# Mutational analysis of a nanobody against a Brucella VirK family protein

The starting design was a 113-residue nanobody modelled against a VirK family protein from Brucella intermedia. All structures and mutational effects were obtained by computation, not by experiment. Numbering runs sequentially along each chain and follows no antibody scheme.

Target sequence: MRFAILTVLSSLIAISNASAANSATEYSKLQDRLLKGKTTFSIVDLRKCKRKDNTPIVQLEAGFRIDSFRINPGKNPTITYMRNTLSTMPDGTPAIIFLQYQVGQNDMATITFRRLSPVNYTDLEKPRVSECKLGVGLNYYP

Starting nanobody: QVQLVESGGGLVQPGRSLRLSCAASGYTVSDYLMAWYRQAPGKQRELVASITIYGRTKYADSVKGRFTISRDNGKNTVYLQMNSLKPEDTAVYYCNVSGYDYWGQGTQVTVSS

Backbone model:
Amino acid sequence: MRFAILTVLSSLIAISNASAANSATEYSKLQDRLLKGKTTFSIVDLRKCKRKDNTPIVQLEAGFRIDSFRINPGKNPTITYMRNTLSTMPDGTPAIIFLQYQVGQNDMATITFRRLSPVNYTDLEKPRVSECKLGVGLNYYP
Amino acid sequence: QVQLVESGGGLVQPGRSLRLSCAASGYTVSDYLMAWYRQAPGKQRELVASITIYGRTKYADSVKGRFTISRDNGKNTVYLQMNSLKPEDTAVYYCNVSGYDYWGQGTQVTVSS
């Protein structure tokens, strides 16, 4: 009557191993890399994204190292990073190229492109917005 | 799908005027920097005039005081009024959105005696 208790302990180990295999989103992988200070390159292929306007595409692929980022806390946390560059409009008017990425837990990112006046930060033309799925149109590399 | 259709070109004598039109579809001309370029045979395409979303205009030095760029938002159309035409204005004229590498057929302007 002392050997019937040893069969209950083996079933608990199998449950814990199965639950650990299902947790990673592309968002969570990105957040983990960034918070660990790992070099991370952001690469987009706009041909694989959904655009909100009908202008001709002038840049199809772009990439840069994420040198700064923000984790925005709350009920629906996001990762935001950006790149700003001094440039010109086609007619030589000075401009700031404003490029912002906002990445959500649903593995979707919103990419906003603006050309801004360096004098007063007004839009020199209508902003362009793309929506990209992580792992499809927007990918991260070491 | 966006389209740009240039019109209003022709053969004219020096000192005369033409008005070029650029009809746009698939986008709103008041949302973008709009420009006129021209290309003479054997030469590179050059900027002639531009108009910003706020209505500010710029001109190449060779056309200042003679050409006027304007926009009619109700017709979704950009214009180039070309006064006091000279033989050196002879070219194919193209309208363009924000400098994108997207070009229509253009409209031929020929200024000759």

All three complementarity-determining regions (CDRs) met a site formed largely by target loops. In CDR1, Asp31 paired its backbone with target Lys126, Tyr32 lay against target Thr55, Glu125 and Lys126, and Leu33 rested on target Met89 and Asp91. In CDR2, Ser50 and Lys58 joined framework Leu47 around target Asp91. In CDR3, Ser98 and Tyr100 hydrogen-bonded to target Glu125 and Arg128, respectively.

Each design introduced nanobody mutations into the baseline, meaning the best design up to that point.

## 1. Tyr32Lys

Tyr32Lys sharply decreased predicted affinity. The tyrosine had contacted target Thr55, Glu125 and Lys126, whereas the mutant could not be placed reliably. Losing the ring's broad packing surface was a plausible cause.

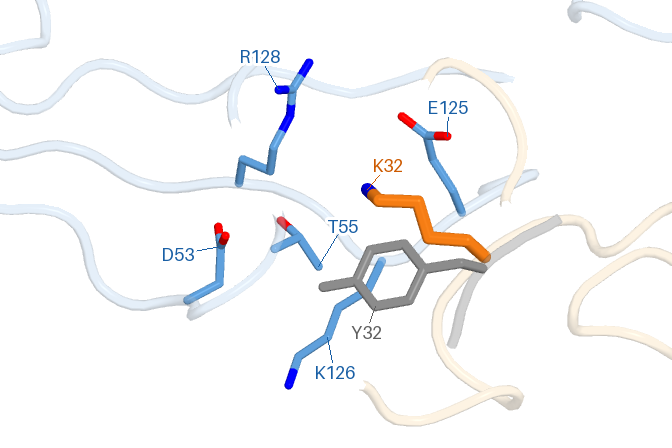
Tyr32Lys near target Thr55, Glu125 and Lys126, with the old side chain gray, the new one orange and target residues blue. In every panel, a dashed line is a polar contact in that particular model; some don't hold up in repeat predictions, and the text doesn't count them.

## 2. Tyr54Lys

With Tyr54Lys, the modelled interaction became stronger, and this design became the baseline. The CDR2 tyrosine had hydrogen-bonded to the backbone of target Asp123, while lysine found no lasting partner. The benefit may have been indirect: binder Leu33 gained a backbone hydrogen bond to target Glu125, although binder Tyr100 lost its bond to target Arg128.

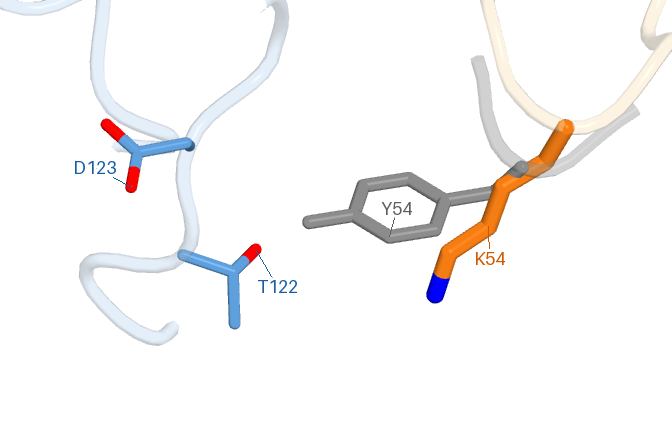
Tyr54Lys beside target Thr122 and Asp123.

## 3. Gly26Leu

Gly26Leu left predicted affinity essentially unchanged and was not retained. The CDR1 glycine had only grazed target Arg51 and Asn54. Leucine reached target Pro56, but binder Tyr32 and Val97 lost contact with that proline, suggesting that packing was merely redistributed.

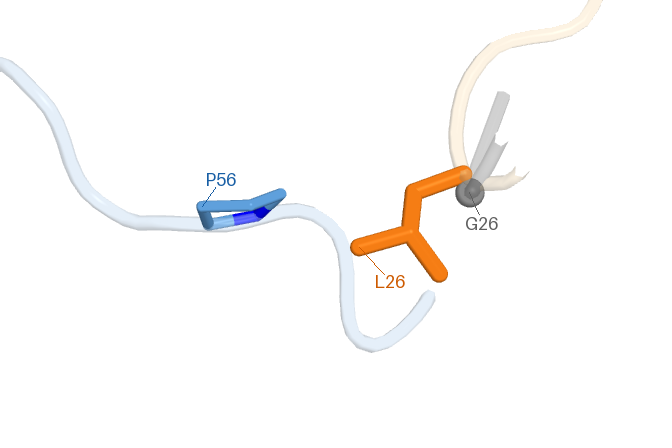
Gly26Leu beside target Pro56.

## 4. Ile53Tyr

The predicted effect of Ile53Tyr was negative. Tyrosine preserved this CDR2 position's contacts with target Leu124 and Glu125 and added target Asp123. However, binder Lys58 lost its hydrogen bond to target Thr93, so the larger ring may have disturbed the seating of CDR2.

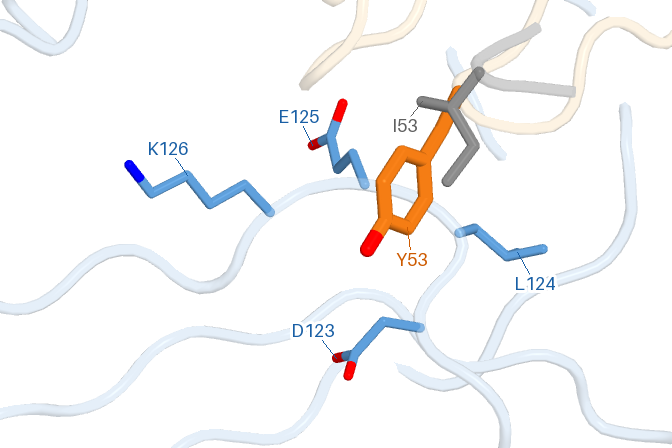
Ile53Tyr with target Asp123, Leu124 and Glu125.

## 5. Gly99Tyr

Gly99Tyr weakened the modelled interaction. The ring settled against target Pro90, which glycine had scarcely reached, but binder Val97 and Tyr100 lost their respective contacts with target Pro56 and Phe113. Glycine's small size or backbone freedom probably helped CDR3 fit.

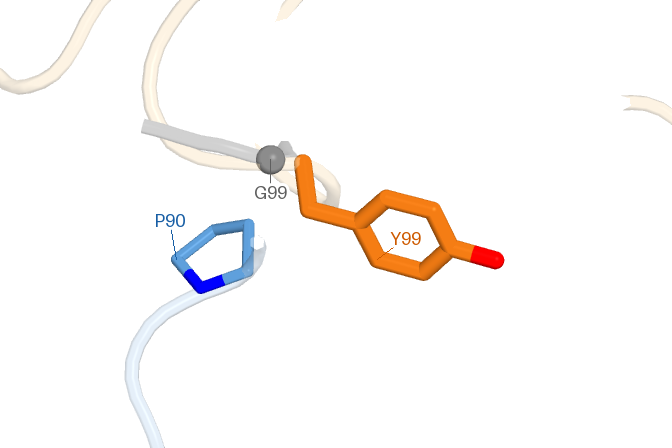
Gly99Tyr beside target Pro90.

## 6. Tyr100Phe

The predicted effect of Tyr100Phe was neutral, and tyrosine was kept. Both rings lay against target Val58, Phe113, Arg115 and Arg128, implying that the hydroxyl contributed little in this baseline.

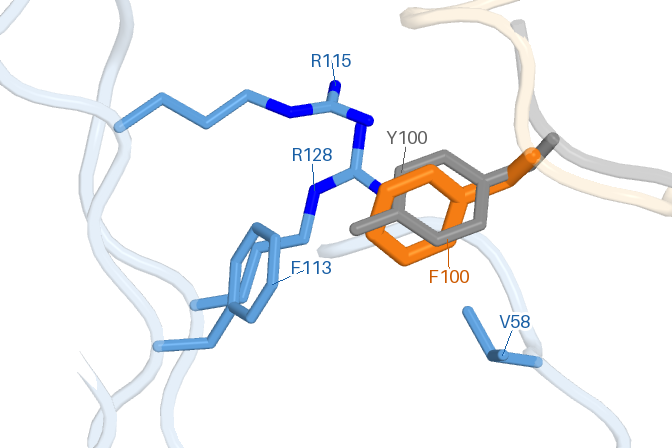
Tyr100Phe among target Val58, Phe113, Arg115 and Arg128.

## 7. Asp101Val

Asp101Val increased predicted affinity and was carried forward. The CDR3 aspartate had made no persistent contact. Valine formed a backbone-to-backbone hydrogen bond with target Ile57 and packed along target Val58, Gln59 and Leu60, while binder Tyr100 shifted onto target Ile57. Removing a charge beside this largely hydrophobic stretch may have mattered as much as the added packing.

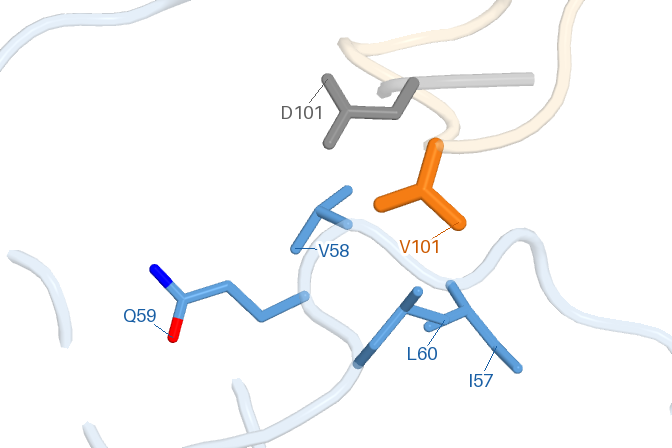
Asp101Val alongside target Ile57, Val58, Gln59 and Leu60.

## 8. Lys58Tyr

The modelled interaction became much weaker with Lys58Tyr. Tyrosine still touched target Asp91 but lacked lysine's hydrogen bond to target Thr93. Binder Leu33 and Leu47 also lost their packing on the aspartate, and binder Ser50 its hydrogen bond. A flexible, positive side chain apparently suited this acidic spot better than a bulky ring.

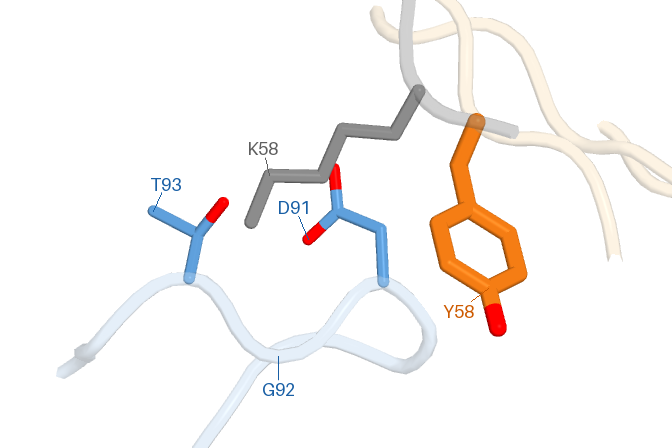
Lys58Tyr near target Asp91, Gly92 and Thr93.

## 9. Gly26Lys + Ser98Phe

Gly26Lys + Ser98Phe had a strongly negative predicted effect. Binder position 26 remained marginal to the interface. In the baseline, Ser98 had hydrogen-bonded to target Arg115, Glu125 and Arg128, whereas phenylalanine packed against target Met89, Pro90 and Arg115. Loss of that polar network was the likelier cause, although the mutations were not separated.

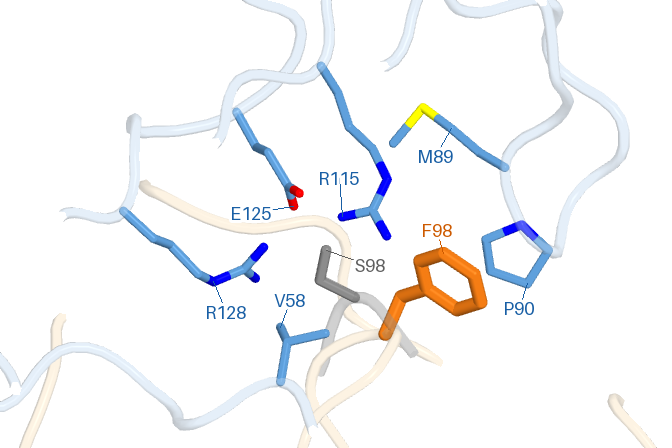
Ser98Phe among target Met89, Pro90, Arg115, Glu125 and Arg128.

## 10. Ile53Val + Val101Asn

Predicted affinity stayed about level with Ile53Val + Val101Asn, and the baseline stood. Binder Val53 kept contact with target Glu125 but not Leu124, and binder Asn101 lost valine's hold on target residues 57 to 60. New contacts from binder Gln3 and Tyr27 to target residues 54 to 56 may have compensated.

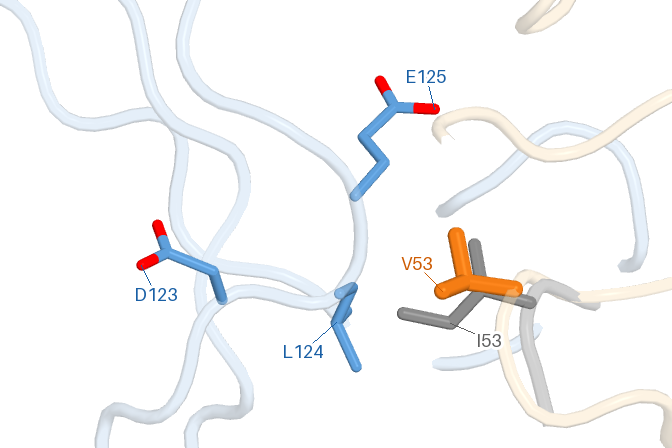
Ile53Val beside target Asp123, Leu124 and Glu125.

## 11. Val101Pro

Val101Pro decreased predicted affinity. The backbone bond to target Ile57 disappeared, together with packing on target Val58, Gln59 and Leu60. Proline lacks an amide hydrogen and constrains the backbone, either of which could have prevented this pairing.

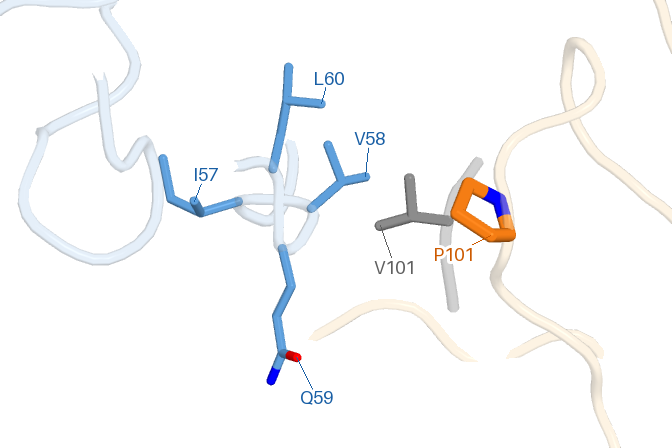
Val101Pro with target Ile57, Val58, Gln59 and Leu60.

## 12. Tyr27Lys + Leu33Ser

Tyr27Lys + Leu33Ser greatly weakened the modelled interaction, leaving no dependable binding geometry. Binder Tyr27 had only brushed target Asn54, whereas binder Leu33 had covered target Met89, Pro90 and Asp91. Removing that hydrophobic cover seemed the more probable cause, though neither mutation was tested alone.

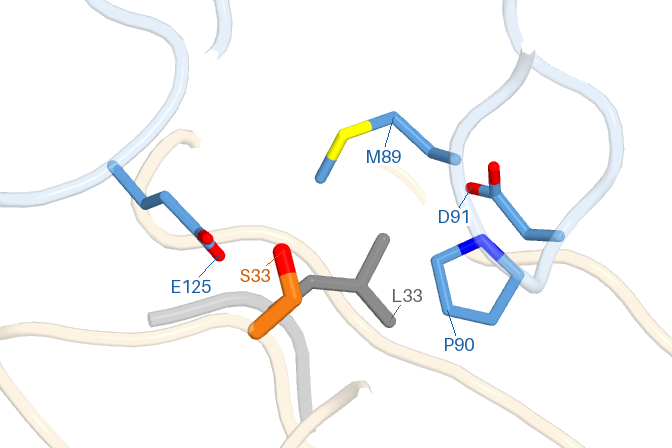
Leu33Ser near target Met89, Pro90, Asp91 and Glu125.

## 13. Gly26Thr + Thr52Asn

The predicted effect of Gly26Thr + Thr52Asn was positive, and both entered the baseline. As before, binder position 26 only skimmed target Asn54, and binder position 52 had no stable partner, so their own contacts did not explain the gain. Binder Tyr27 newly packed against target Asn54 and Thr55, suggesting an adjustment of CDR1 that could not be assigned to either mutation.

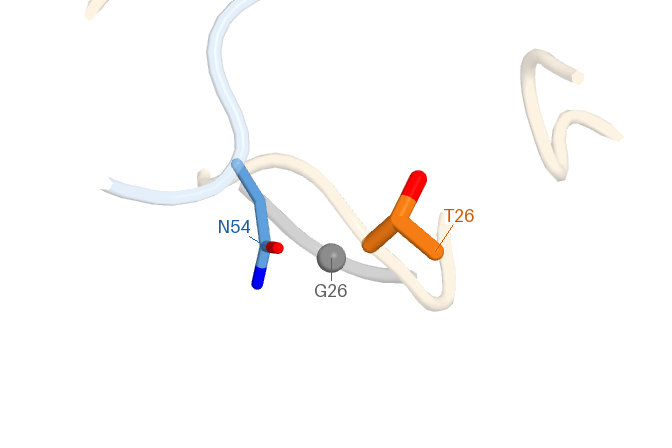
Gly26Thr beside target Asn54.

## 14. Leu33Ala + Ile53Val

Predicted affinity decreased steeply with Leu33Ala + Ile53Val. Alanine retained the contact with target Pro90 and the backbone bond to target Glu125 but no longer reached target Met89 or Asp91. Valine lost target Leu124, and binder Leu47 and Ser50 disengaged from target Asp91. Because Ile53Val had been tolerated in design 10, albeit with another partner, shortening Leu33 was the stronger suspect.

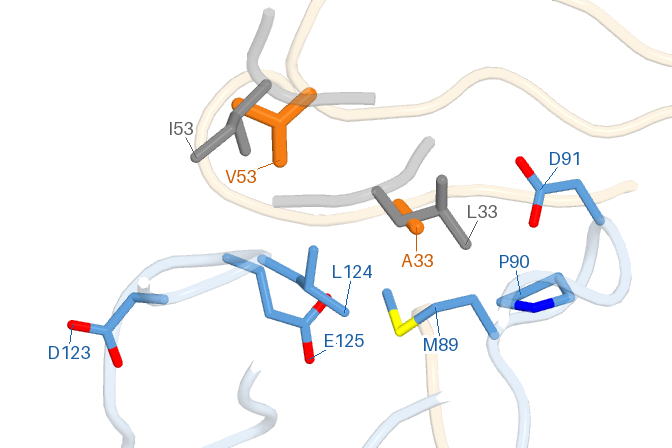
Leu33Ala + Ile53Val with target Met89, Pro90, Asp91, Leu124 and Glu125.

## 15. Tyr27Met + Tyr32Asp

Tyr27Met + Tyr32Asp made the modelled interaction far weaker, and the complex could not be predicted with confidence. Binder Tyr27 had lain along target Asn54, Thr55 and Pro56, while binder Tyr32 had spanned target Pro56, Glu125, Lys126 and Arg128. Together with design 1, this suggested that a charged side chain could not replace the ring at position 32, although Tyr27Met may have contributed.

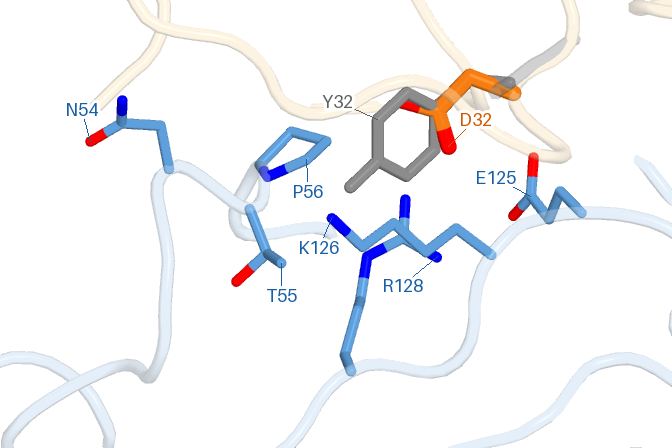
Tyr32Asp overlaid on the baseline pose, near target Pro56, Glu125, Lys126 and Arg128.

## 16. Thr26Gly + Val101Glu

Thr26Gly + Val101Glu lowered predicted affinity. Glutamate contacted target Arg47 and Gln59 but gave up valine's bond to target Ile57 and most of its packing. With glycine restored, binder Tyr27 also left target Asn54 and Thr55. Either the returning negative charge or the CDR1 reversion could have been responsible.

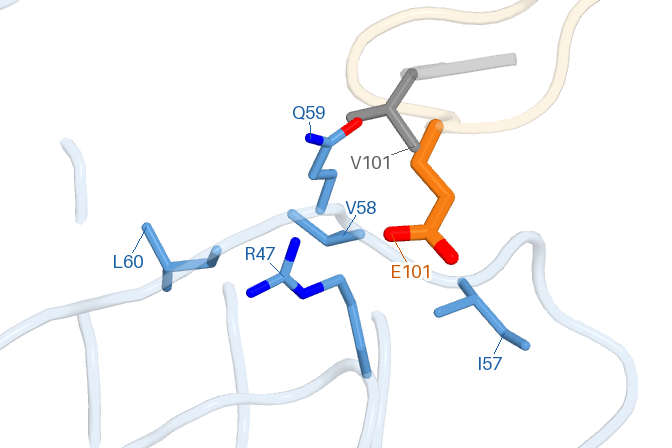
Val101Glu near target Arg47 and Ile57 to Leu60.

## 17. Leu33Arg + Gly99Pro

The predicted effect of Leu33Arg + Gly99Pro was strongly negative, and no reliable placement emerged. Arginine introduced a long, charged side chain where leucine had met target Met89, Pro90 and Asp91. Proline restricted a CDR3 position that had lightly touched target Val58 and Pro90. Either could have disrupted the fit.

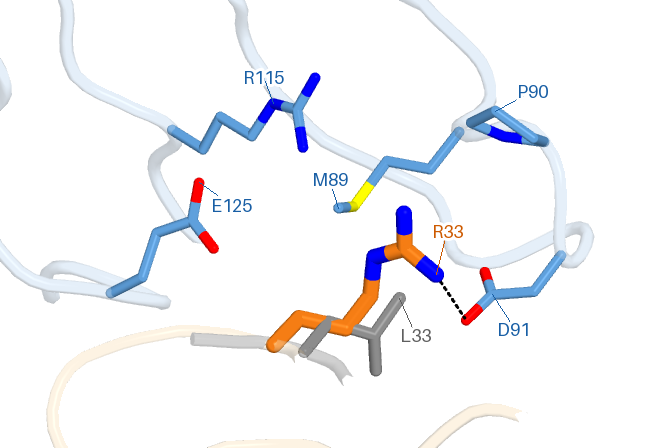
Leu33Arg among target Met89, Pro90, Asp91 and Arg115.

## 18. Ser98Thr

Ser98Thr weakened the modelled interaction. Threonine packed against target Pro90, Arg115 and Glu125 and made a backbone bond to target Arg128, but serine's side-chain hydrogen bonds were gone. Binder Val101 also lost its pairing with target Ile57. The extra methyl group apparently crowded this polar site.

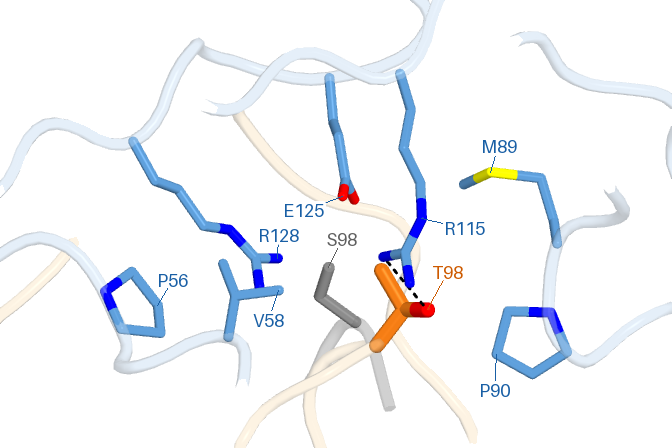
Ser98Thr among target Pro90, Arg115, Glu125 and Arg128.

## The final design and the target's preferences

Design 13 was the best overall, carrying Gly26Thr + Thr52Asn + Tyr54Lys + Asp101Val. Its interface was modelled with confidence, and its predicted affinity was far higher than that of the starting design.

Final nanobody: QVQLVESGGGLVQPGRSLRLSCAASTYTVSDYLMAWYRQAPGKQRELVASINIKGRTKYADSVKGRFTISRDNGKNTVYLQMNSLKPEDTAVYYCNVSGYVYWGQGTQVTVSS

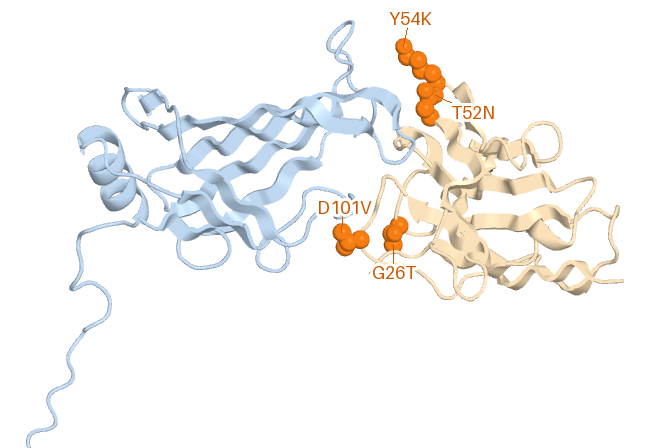
The final complex, with the target pale blue, the binder pale orange and side chains that differ from the start as orange spheres.

The predictions favored an aromatic ring at binder position 32, between target Pro56 and the Glu125 region, and leucine at 33, against target Met89, Pro90 and Asp91. In CDR2, they favored lysine at 58, surrounding target Asp91 together with binder Leu47 and Ser50, and a branched aliphatic residue at 53. In CDR3, they preferred a small hydrogen-bonding serine at 98, facing target Arg115, Glu125 and Arg128, followed by glycine at 99 and either tyrosine or phenylalanine at 100. Binder position 101 fared best with an uncharged residue other than proline, with valine providing backbone pairing to target Ile57.

The predictions disfavored added bulk at binder positions 53, 58, 98 and 99. They also disfavored designs with a charge at 32, a small or charged residue at 33, or an acid at 101, although much of that evidence came from paired mutations.